Antibody Fv edits against a VapC ribonuclease

The starting design was an antibody Fv set against ribonuclease VapC from the DPANN group. All structures and binding effects described here were computed, not measured. Numbering runs sequentially along each chain rather than by an antibody scheme.

Target: MIYFDTNIFVYPHTGNDAVSGACIKLLEKAMSEEIKACTSIITWDEFQYALKKKFHDREKAVELSKDFLAMPNIIFLEANKEIIESAQKITEKYNIAPRDAIHAATAIINGIKEIISDDPDFDKITELKRIKI

Starting design: VH: QVHLQQSGAELMKPGASVKISCKATGYSLDDHAMEWVKQRPGHGLEWLGEILALINHTHYNEKFKGKATFTTDTSSNTAYMQLSSLTSEDSAVYYCSRLDTGKAFTYWGQGTSVTVSS VL: DIVMTQATPSIPVTPGESVSISCRSNKSVLGVDGESDLYWFLQRPGQSPRLLIFRASDRASGVPDRFSGSGSGTAFTLRISRVEAADVGIYFCLQDLELPLTFGAGTKLELK

Modelled complex:
Amino acid sequence: MIYFDTNIFVYPHTGNDAVSGACIKLLEKAMSEEIKACTSIITWDEFQYALKKKFHDREKAVELSKDFLAMPNIIFLEANKEIIESAQKITEKYNIAPRDAIHAATAIINGIKEIISDDPDFDKITELKRIKI
Amino acid sequence: QVHLQQSGAELMKPGASVKISCKATGYSLDDHAMEWVKQRPGHGLEWLGEILALINHTHYNEKFKGKATFTTDTSSNTAYMQLSSLTSEDSAVYYCSRLDTGKAFTYWGQGTSVTVSS
Amino acid sequence: DIVMTQATPSIPVTPGESVSISCRSNKSVLGVDGESDLYWFLQRPGQSPRLLIFRASDRASGVPDRFSGSGSGTAFTLRISRVEAADVGIYFCLQDLELPLTFGAGTKLELK
Repeated sequence: MIYFDTNIFVYPHTGNDAVSGACIKLLEKAMSEEIKACTSIITWDEFQYALKKKFHDREKAVELSKDFLAMPNIIFLEANKEIIESAQKITEKYNIAPRDAIHAATAIINGIKEIISDDPDFDKITELKRIKI
Repeated sequence: QVHLQQSGAELMKPGASVKISCKATGYSLDDHAMEWVKQRPGHGLEWLGEILALINHTHYNEKFKGKATFTTDTSSNTAYMQLSSLTSEDSAVYYCSRLDTGKAFTYWGQGTSVTVSS
Repeated sequence: DIVMTQATPSIPVTPGESVSISCRSNKSVLGVDGESDLYWFLQRPGQSPRLLIFRASDRASGVPDRFSGSGSGTAFTLRISRVEAADVGIYFCLQDLELPLTFGAGTKLELK
């Protein structure tokens, strides 16, 4: 099972380059169960915020968030106090932004070994293997 | 130099508990997950689980959940595994090993023999 | 769980021979990056396991080039050319793509 960073879901809507194309292919593979993919429930918050900022259109961002939540075969992992406490420890040790620390803690606590992300800050965390997009 | 030093052999009675230590030198336990592995003659190697000292989180192989308990003491840089309710099936050599991303189990302790007598 | 199968429990060998040890998984251990999360270990008598091969084909530091790994996905082979007496022991494959981490049952290499 592979953890998807928020930008894998965002880039298909905000870009038209090779990275956006790679994200579309990854999402297609995940939805078809060619690969097993998961993300955090907080990815919804980041996704909607990013699209609202891009389009300056709250209603469009809300509609796209419905499509995001309706994607088949994407596993949304819960956020709880244990994950937040772990994210705090990660932030203290690696000086990583809180949102990224929540993603890392969510993956680690759920036994996920791999994260797909273009954020090199995840390379600081020895329990995770970052796969570039 | 990375080194994992395990506690000595244990001769135990059925129903007892035993605690095995794994002292790490050359790195902080907070930097890597610690793996625990069981080896019985004729049964090969079995992964018992891992502990992530930084976040105080454990993953157990479901087969050994309730049998094995992992802890760490950061001040002594030592990992521990406790085995409870010992039976003859728990007679084995137990290893600690450090997880290295991309290379799995690069550093191993010397092993701790546990013998459960009748 | 991913089940790792080493179908051959023991291989008798004469020094100087080449030998192949097989490992199969019931599910692909191929990562999204195209690398297989497959490892080979040697355990000599009375010793801890030693990493030989990682990522199916990459030799660990200090491992002679007569050891080579191959395969992808679900089927893997460790080849030992010009077997030496020091190569005697049990060879294990391991997957670390997902929890629980799982080993093959081992293949014992022994002198004829």

CDR-H2 lay across the target's helices, with VH Leu52 against target Ile108 and Glu127, VH Leu54 against Lys93, and VH Ile55 against Ser86 and Ile90. VH His57 hydrogen-bonded to target Glu82, and both it and VH His59 bonded to the backbone around Ile109. In CDR-L1, VL Val32 rested on target Ile2 and Ile35. VH Asp31, VH Glu50 and VL Asp33 formed salt bridges with target Lys93, Lys113 and Lys129, respectively.

1. VL glycine 31 to alanine was predicted to be tolerated, with no real change. Both residues only grazed target Glu114, so the added methyl had little to do in CDR-L1. Neighboring VL Val32 picked up target Ile131, but the starting design remained the running best.

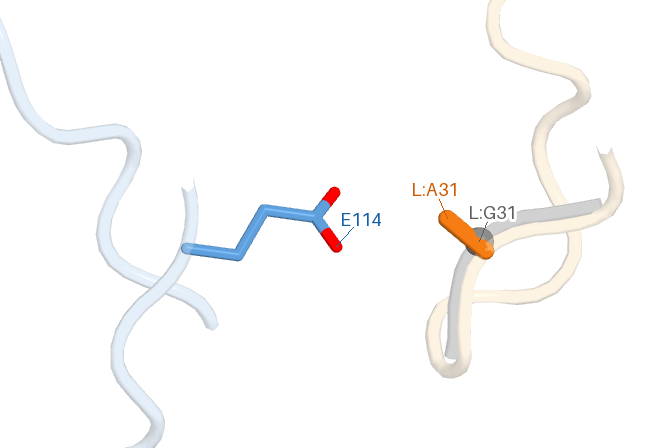
VL glycine 31 to alanine near target Glu114, with the old side chain gray, the new one orange and target residues blue. Here and below, any dashes link polar atoms that lie close in one sampled model; the text follows the consensus of the predictions, so the two can differ.

2. VH aspartate 30 to valine, leucine 52 to tyrosine and histidine 59 to asparagine, plus VL glycine 31 to phenylalanine, were strongly disfavored by the calculation. No reliable binding arrangement emerged. Tyrosine may have crowded the space by target Ile108, and asparagine may have missed the backbone bonds of VH His59, but neither idea was tested alone.

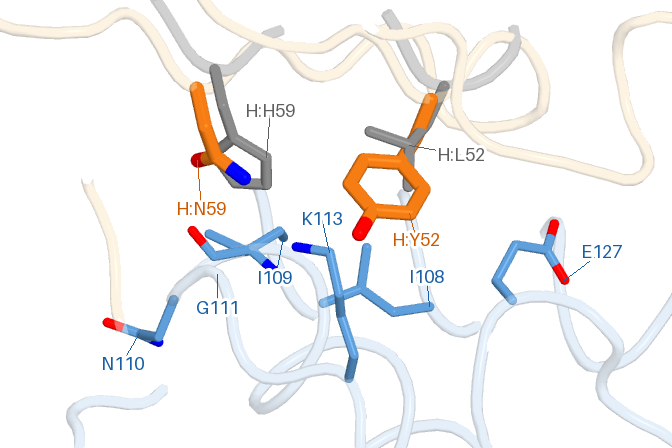
VH leucine 52 to tyrosine and histidine 59 to asparagine, with target Ile108, Ile109, Lys113 and Glu127.

3. Combining VH aspartate 30 to leucine, alanine 33 to serine and isoleucine 55 to threonine with VL aspartate 96 to asparagine came out far behind in the prediction. The complex could not be modelled with confidence. Only VH Ile55 had made substantial contact, so a smaller, polar residue beside target Ile90 was a plausible but unproven cause.

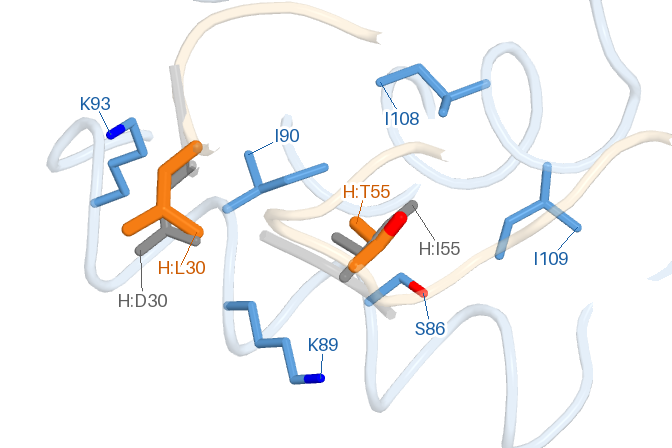
VH isoleucine 55 to threonine and aspartate 30 to leucine, with target Ser86, Ile90 and Lys93.

4. VH threonine 101 to tyrosine left predicted binding about level and was not kept. This CDR-H3 threonine had bonded to the backbone of target Thr126 and leaned on Lys129. Tyrosine instead packed against and hydrogen-bonded to target Lys113, apparently an even trade.

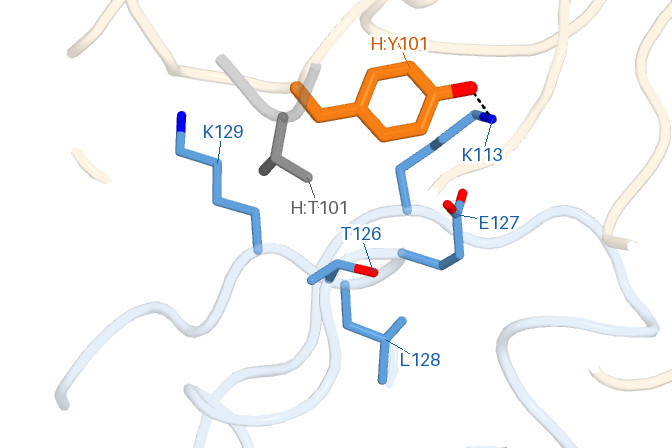
VH threonine 101 to tyrosine, with target Lys113, Thr126 and Lys129.

5. With VH isoleucine 55 to phenylalanine, VL valine 32 to isoleucine and VL aspartate 37 to glutamate, the design was expected to be a stronger binder and became the running best. VH Phe55 kept target Ser86 and Ile90 while reaching Ile108, Ile109 and Glu127. VL Ile32 extended its hydrophobic contact to target Leu26, Ile116 and Ile131. The longer VL Glu37 formed a salt bridge with target Lys129, though it stayed near the like-charged Glu114. Fuller packing and charge pairing probably outweighed the lost bond from VH His59 to target Ile108, but the credit could not be divided.

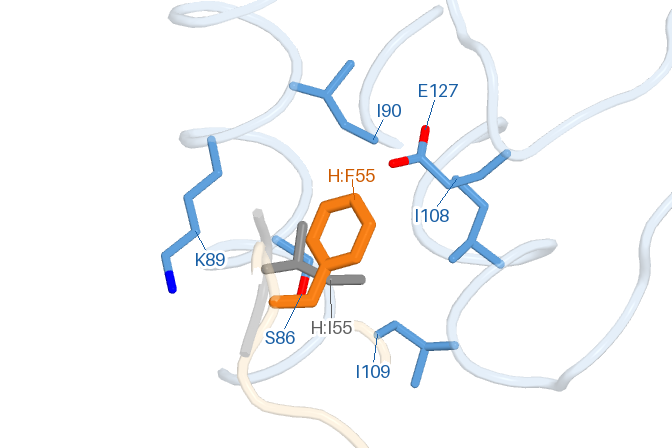
VH isoleucine 55 to phenylalanine, with target Ser86, Ile90, Ile108, Ile109 and Glu127.

6. VL leucine 97 to histidine made no appreciable difference to the prediction and was set aside. Leucine had only brushed target Glu114 from CDR-L3, and histidine found no lasting partner. The salt bridge from VL Glu37 to target Lys129 disappeared as VH Leu99 met Lys113, suggesting that this bridge was not essential.

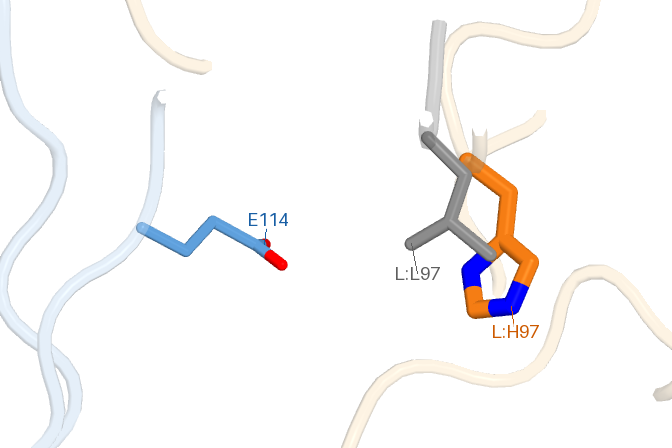
VL leucine 97 to histidine beside target Glu114.

7. VH aspartate 31 to glutamate, glutamate 50 to isoleucine and phenylalanine 55 to valine were predicted to be severely damaging together. The model gave no dependable placement. The edits removed the charge that had initially paired with target Lys113, lengthened the partner of Lys93 and shrank the side chain covering Ile90. Any of these could have mattered.

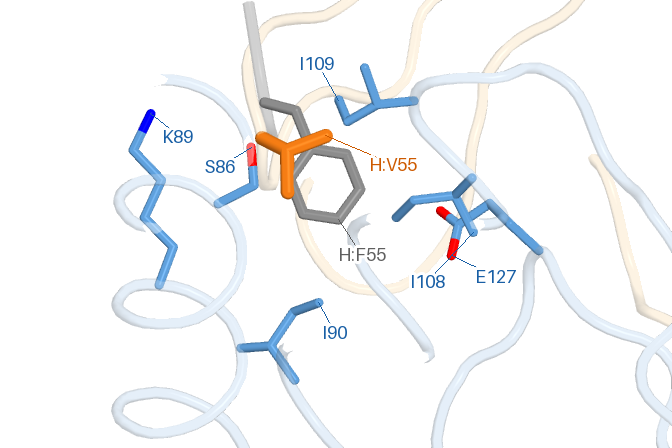
VH phenylalanine 55 to valine, with target Ser86, Ile90, Ile108 and Ile109.

8. The calculation heavily disfavored VH aspartate 30 to threonine, leucine 54 to isoleucine and phenylalanine 55 to tryptophan, made with VL arginine 55 to asparagine. There was no trustworthy complex to inspect. Tryptophan may have been too bulky between target Ile90 and Ile108, or the branching of isoleucine may have disturbed the fit against Lys89 and Lys93.

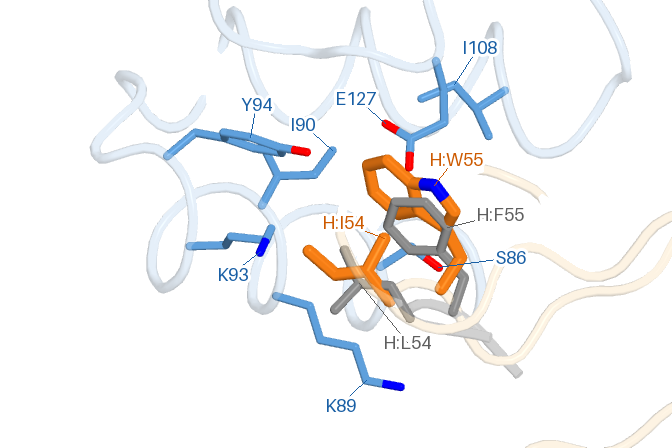
VH phenylalanine 55 to tryptophan and leucine 54 to isoleucine, with target Lys89, Ile90, Lys93 and Ile108.

9. VH histidine 32 to tyrosine was predicted to be tolerated without benefit, so the running best stood. Neither ring in this CDR-H1 position held a steady contact with the target, which fit the neutral result.

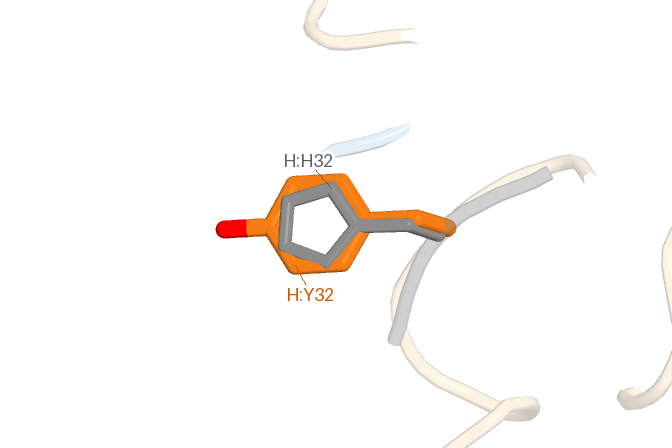
VH histidine 32 to tyrosine, with no target residue close enough to draw.

10. VH aspartate 30 to threonine, leucine 52 to isoleucine and phenylalanine 55 to leucine, along with VL glutamate 35 to isoleucine, came out ahead in the prediction and were all carried forward. VH Thr30 bonded to target Lys93 through its side chain, where aspartate had used its backbone. VH Ile52 packed against target Glu127, whereas leucine had by then only skimmed Ile108. VH Leu55 retained target Ser86, Ile90 and Ile108 but gave up Ile109 and Glu127, and VH His59 recovered its bond to the Ile108 backbone. VL position 35 had no steady contact either way. CDR-H2 may have seated better as a whole, though no edit was isolated. VH Thr30 had also appeared in trial 8, showing how little a combined result says about one member.

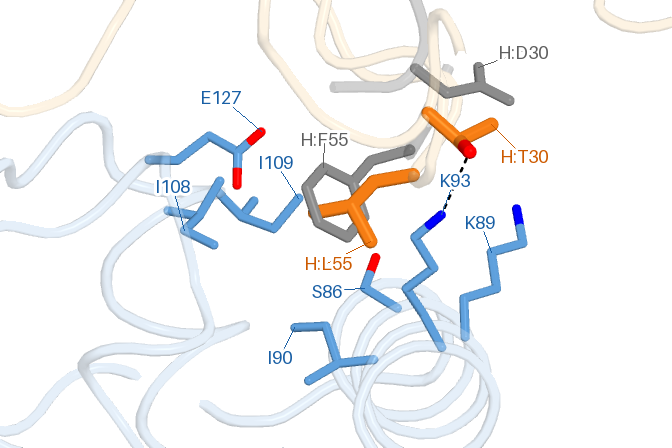
VH phenylalanine 55 to leucine and aspartate 30 to threonine, with target Ser86, Ile90, Lys93 and Ile108.

11. VH histidine 57 to tyrosine, with VL arginine 55 to valine and aspartate 96 to tyrosine, was expected to bind about as well as the running best and was not adopted. VH Tyr57 lay against target Glu82 and Ile109 without histidine's hydrogen bonds. VL Val55 removed a positive charge near target Lys129. VL Tyr96 exchanged a salt bridge to target Lys113 for packing and a hydrogen bond, while VH Glu50 paired with that lysine. Gains and losses may have cancelled.

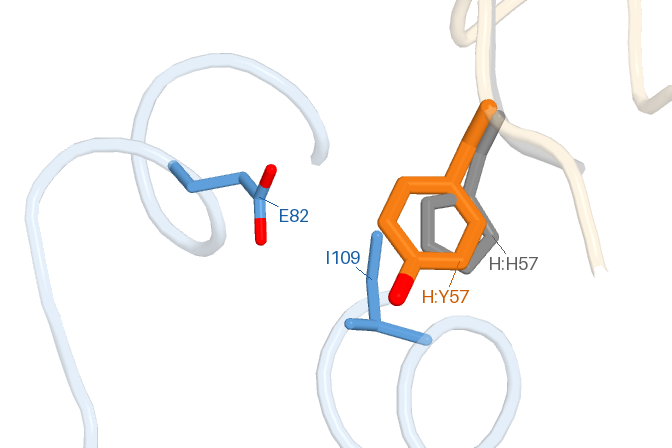
VH histidine 57 to tyrosine, with target Glu82 and Ile109.

12. VH isoleucine 52 to phenylalanine and threonine 101 to serine, plus VL arginine 55 to proline and leucine 97 to glycine, gave what was expected to be a much weaker binder. VH Phe52 packed on target Ile108 in place of Glu127, and VH Ser101 lost the bond to the Thr126 backbone. Neither new VL residue engaged the target, and VL Asp33 slipped off target Ile131. A looser hold on the target's Thr126–Glu127 loop may have contributed, as may altered VL loop shapes from proline and glycine.

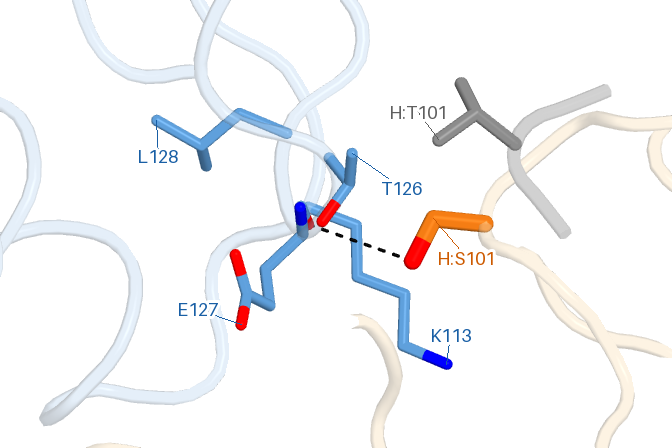
VH threonine 101 to serine, with target Lys113, Thr126 and Glu127.

13. VH threonine 30 to arginine, isoleucine 52 to threonine and leucine 55 to tyrosine fell far behind in the prediction. No convincing docking was found, so explanations were tentative. Arginine would bring positive charge toward target Lys93, threonine would offer Glu127 less packing surface, and tyrosine would put a hydroxyl near Ile90 and Ile108.

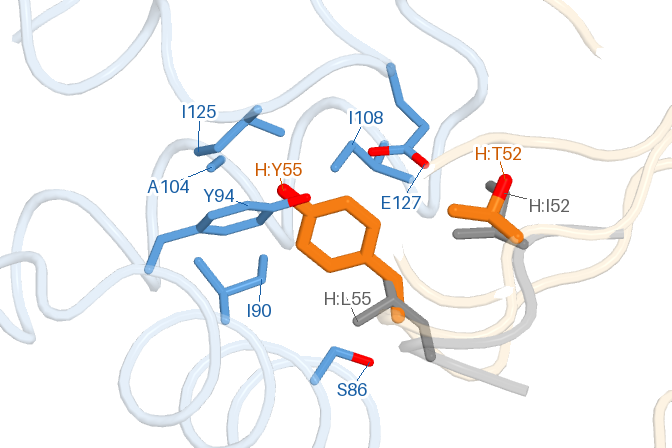
VH leucine 55 to tyrosine and isoleucine 52 to threonine, laid onto the earlier design's pose, with target Ile90, Ile108 and Glu127.

14. On its own, VH histidine 57 to aspartate was predicted to be highly damaging. Aspartate still touched target Ile109, but lost the hydrogen bonds to its backbone and to Glu82, and placed a negative charge beside that glutamate. Tyrosine had also lacked those bonds in the neutral combination of trial 11, so repulsion, perhaps with loss of the ring, was the likelier explanation.

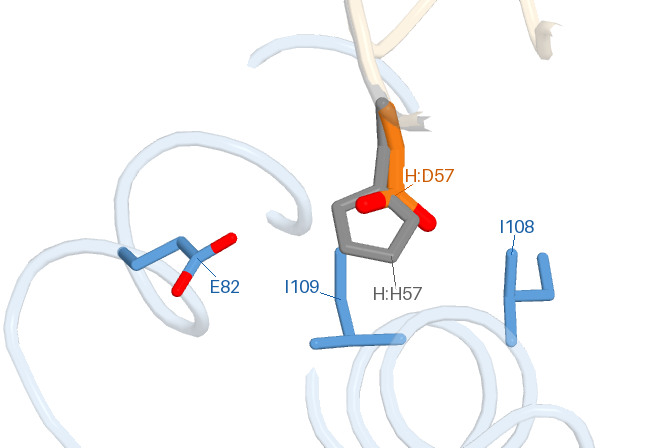
VH histidine 57 to aspartate, with target Glu82, Ile108 and Ile109.

15. VL isoleucine 32 to leucine was predicted to be advantageous and became the running best. Leucine kept target Ile2, Ile35 and Ile116, let go of Leu26 and Ile131, and gained a hydrogen bond from its own backbone to target Glu114. The different branching presumably let the loop settle better, despite narrower packing.

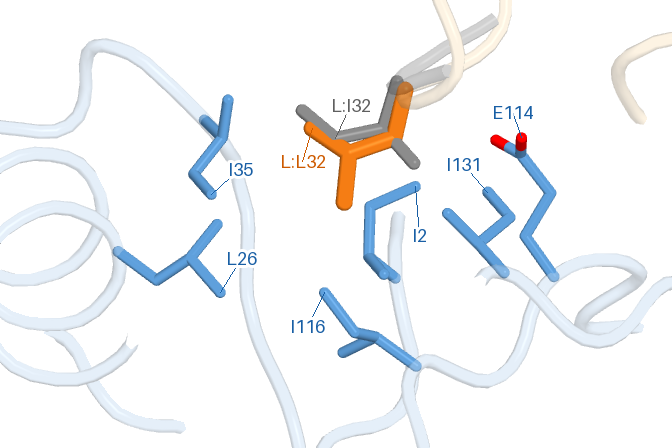
VL isoleucine 32 to leucine, with target Ile2, Leu26, Ile35, Glu114, Ile116 and Ile131.

The design from trial 15 was the best overall, carrying VH Thr30, Ile52 and Leu55 and VL Leu32, Ile35 and Glu37. It was expected to be a much stronger binder than the start, although confidence in its modelled interface was only moderate.

Final design: VH: QVHLQQSGAELMKPGASVKISCKATGYSLTDHAMEWVKQRPGHGLEWLGEIIALLNHTHYNEKFKGKATFTTDTSSNTAYMQLSSLTSEDSAVYYCSRLDTGKAFTYWGQGTSVTVSS VL: DIVMTQATPSIPVTPGESVSISCRSNKSVLGLDGISELYWFLQRPGQSPRLLIFRASDRASGVPDRFSGSGSGTAFTLRISRVEAADVGIYFCLQDLELPLTFGAGTKLELK

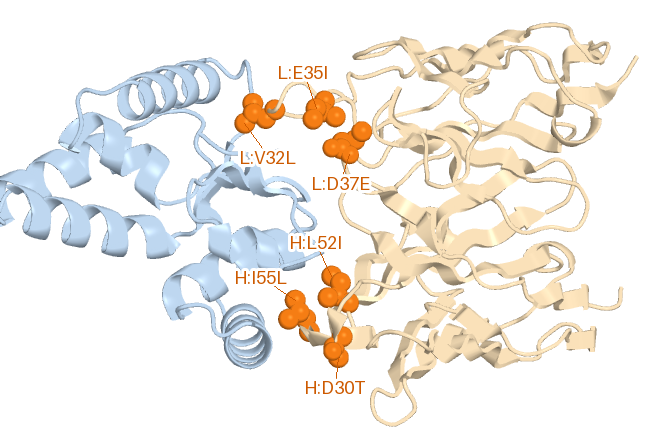
The final complex, with the target pale blue, the binder pale orange and side chains that differ from the start as orange spheres.

The predictions favored covering two hydrophobic patches with medium-sized side chains. Leucine at VL 32 suited target Ile2, Ile35 and Ile116, the only gain traced to a single edit. Leucine at VH 55 covered target Ile90 and Ile108, supported by VH Ile52 and Leu54, and phenylalanine also fitted there.

Around these patches, the favored design kept acidic partners for the target's lysines: VH Asp31 for Lys93, VL Asp96 for Lys113, and VL Asp33 and Glu37 for Lys129. VH Thr30, His57, His59 and Thr101 supplied hydrogen bonds to target Lys93, Glu82, the Ile108–Ile109 backbone and the Thr126 backbone, respectively.

The clearest thing to avoid was a negative charge at VH 57, beside target Glu82. Threonine, valine, tyrosine or tryptophan at VH 55, and aromatics or threonine at VH 52, appeared only in strongly disfavored combinations, so they were suspect without being individually ruled out.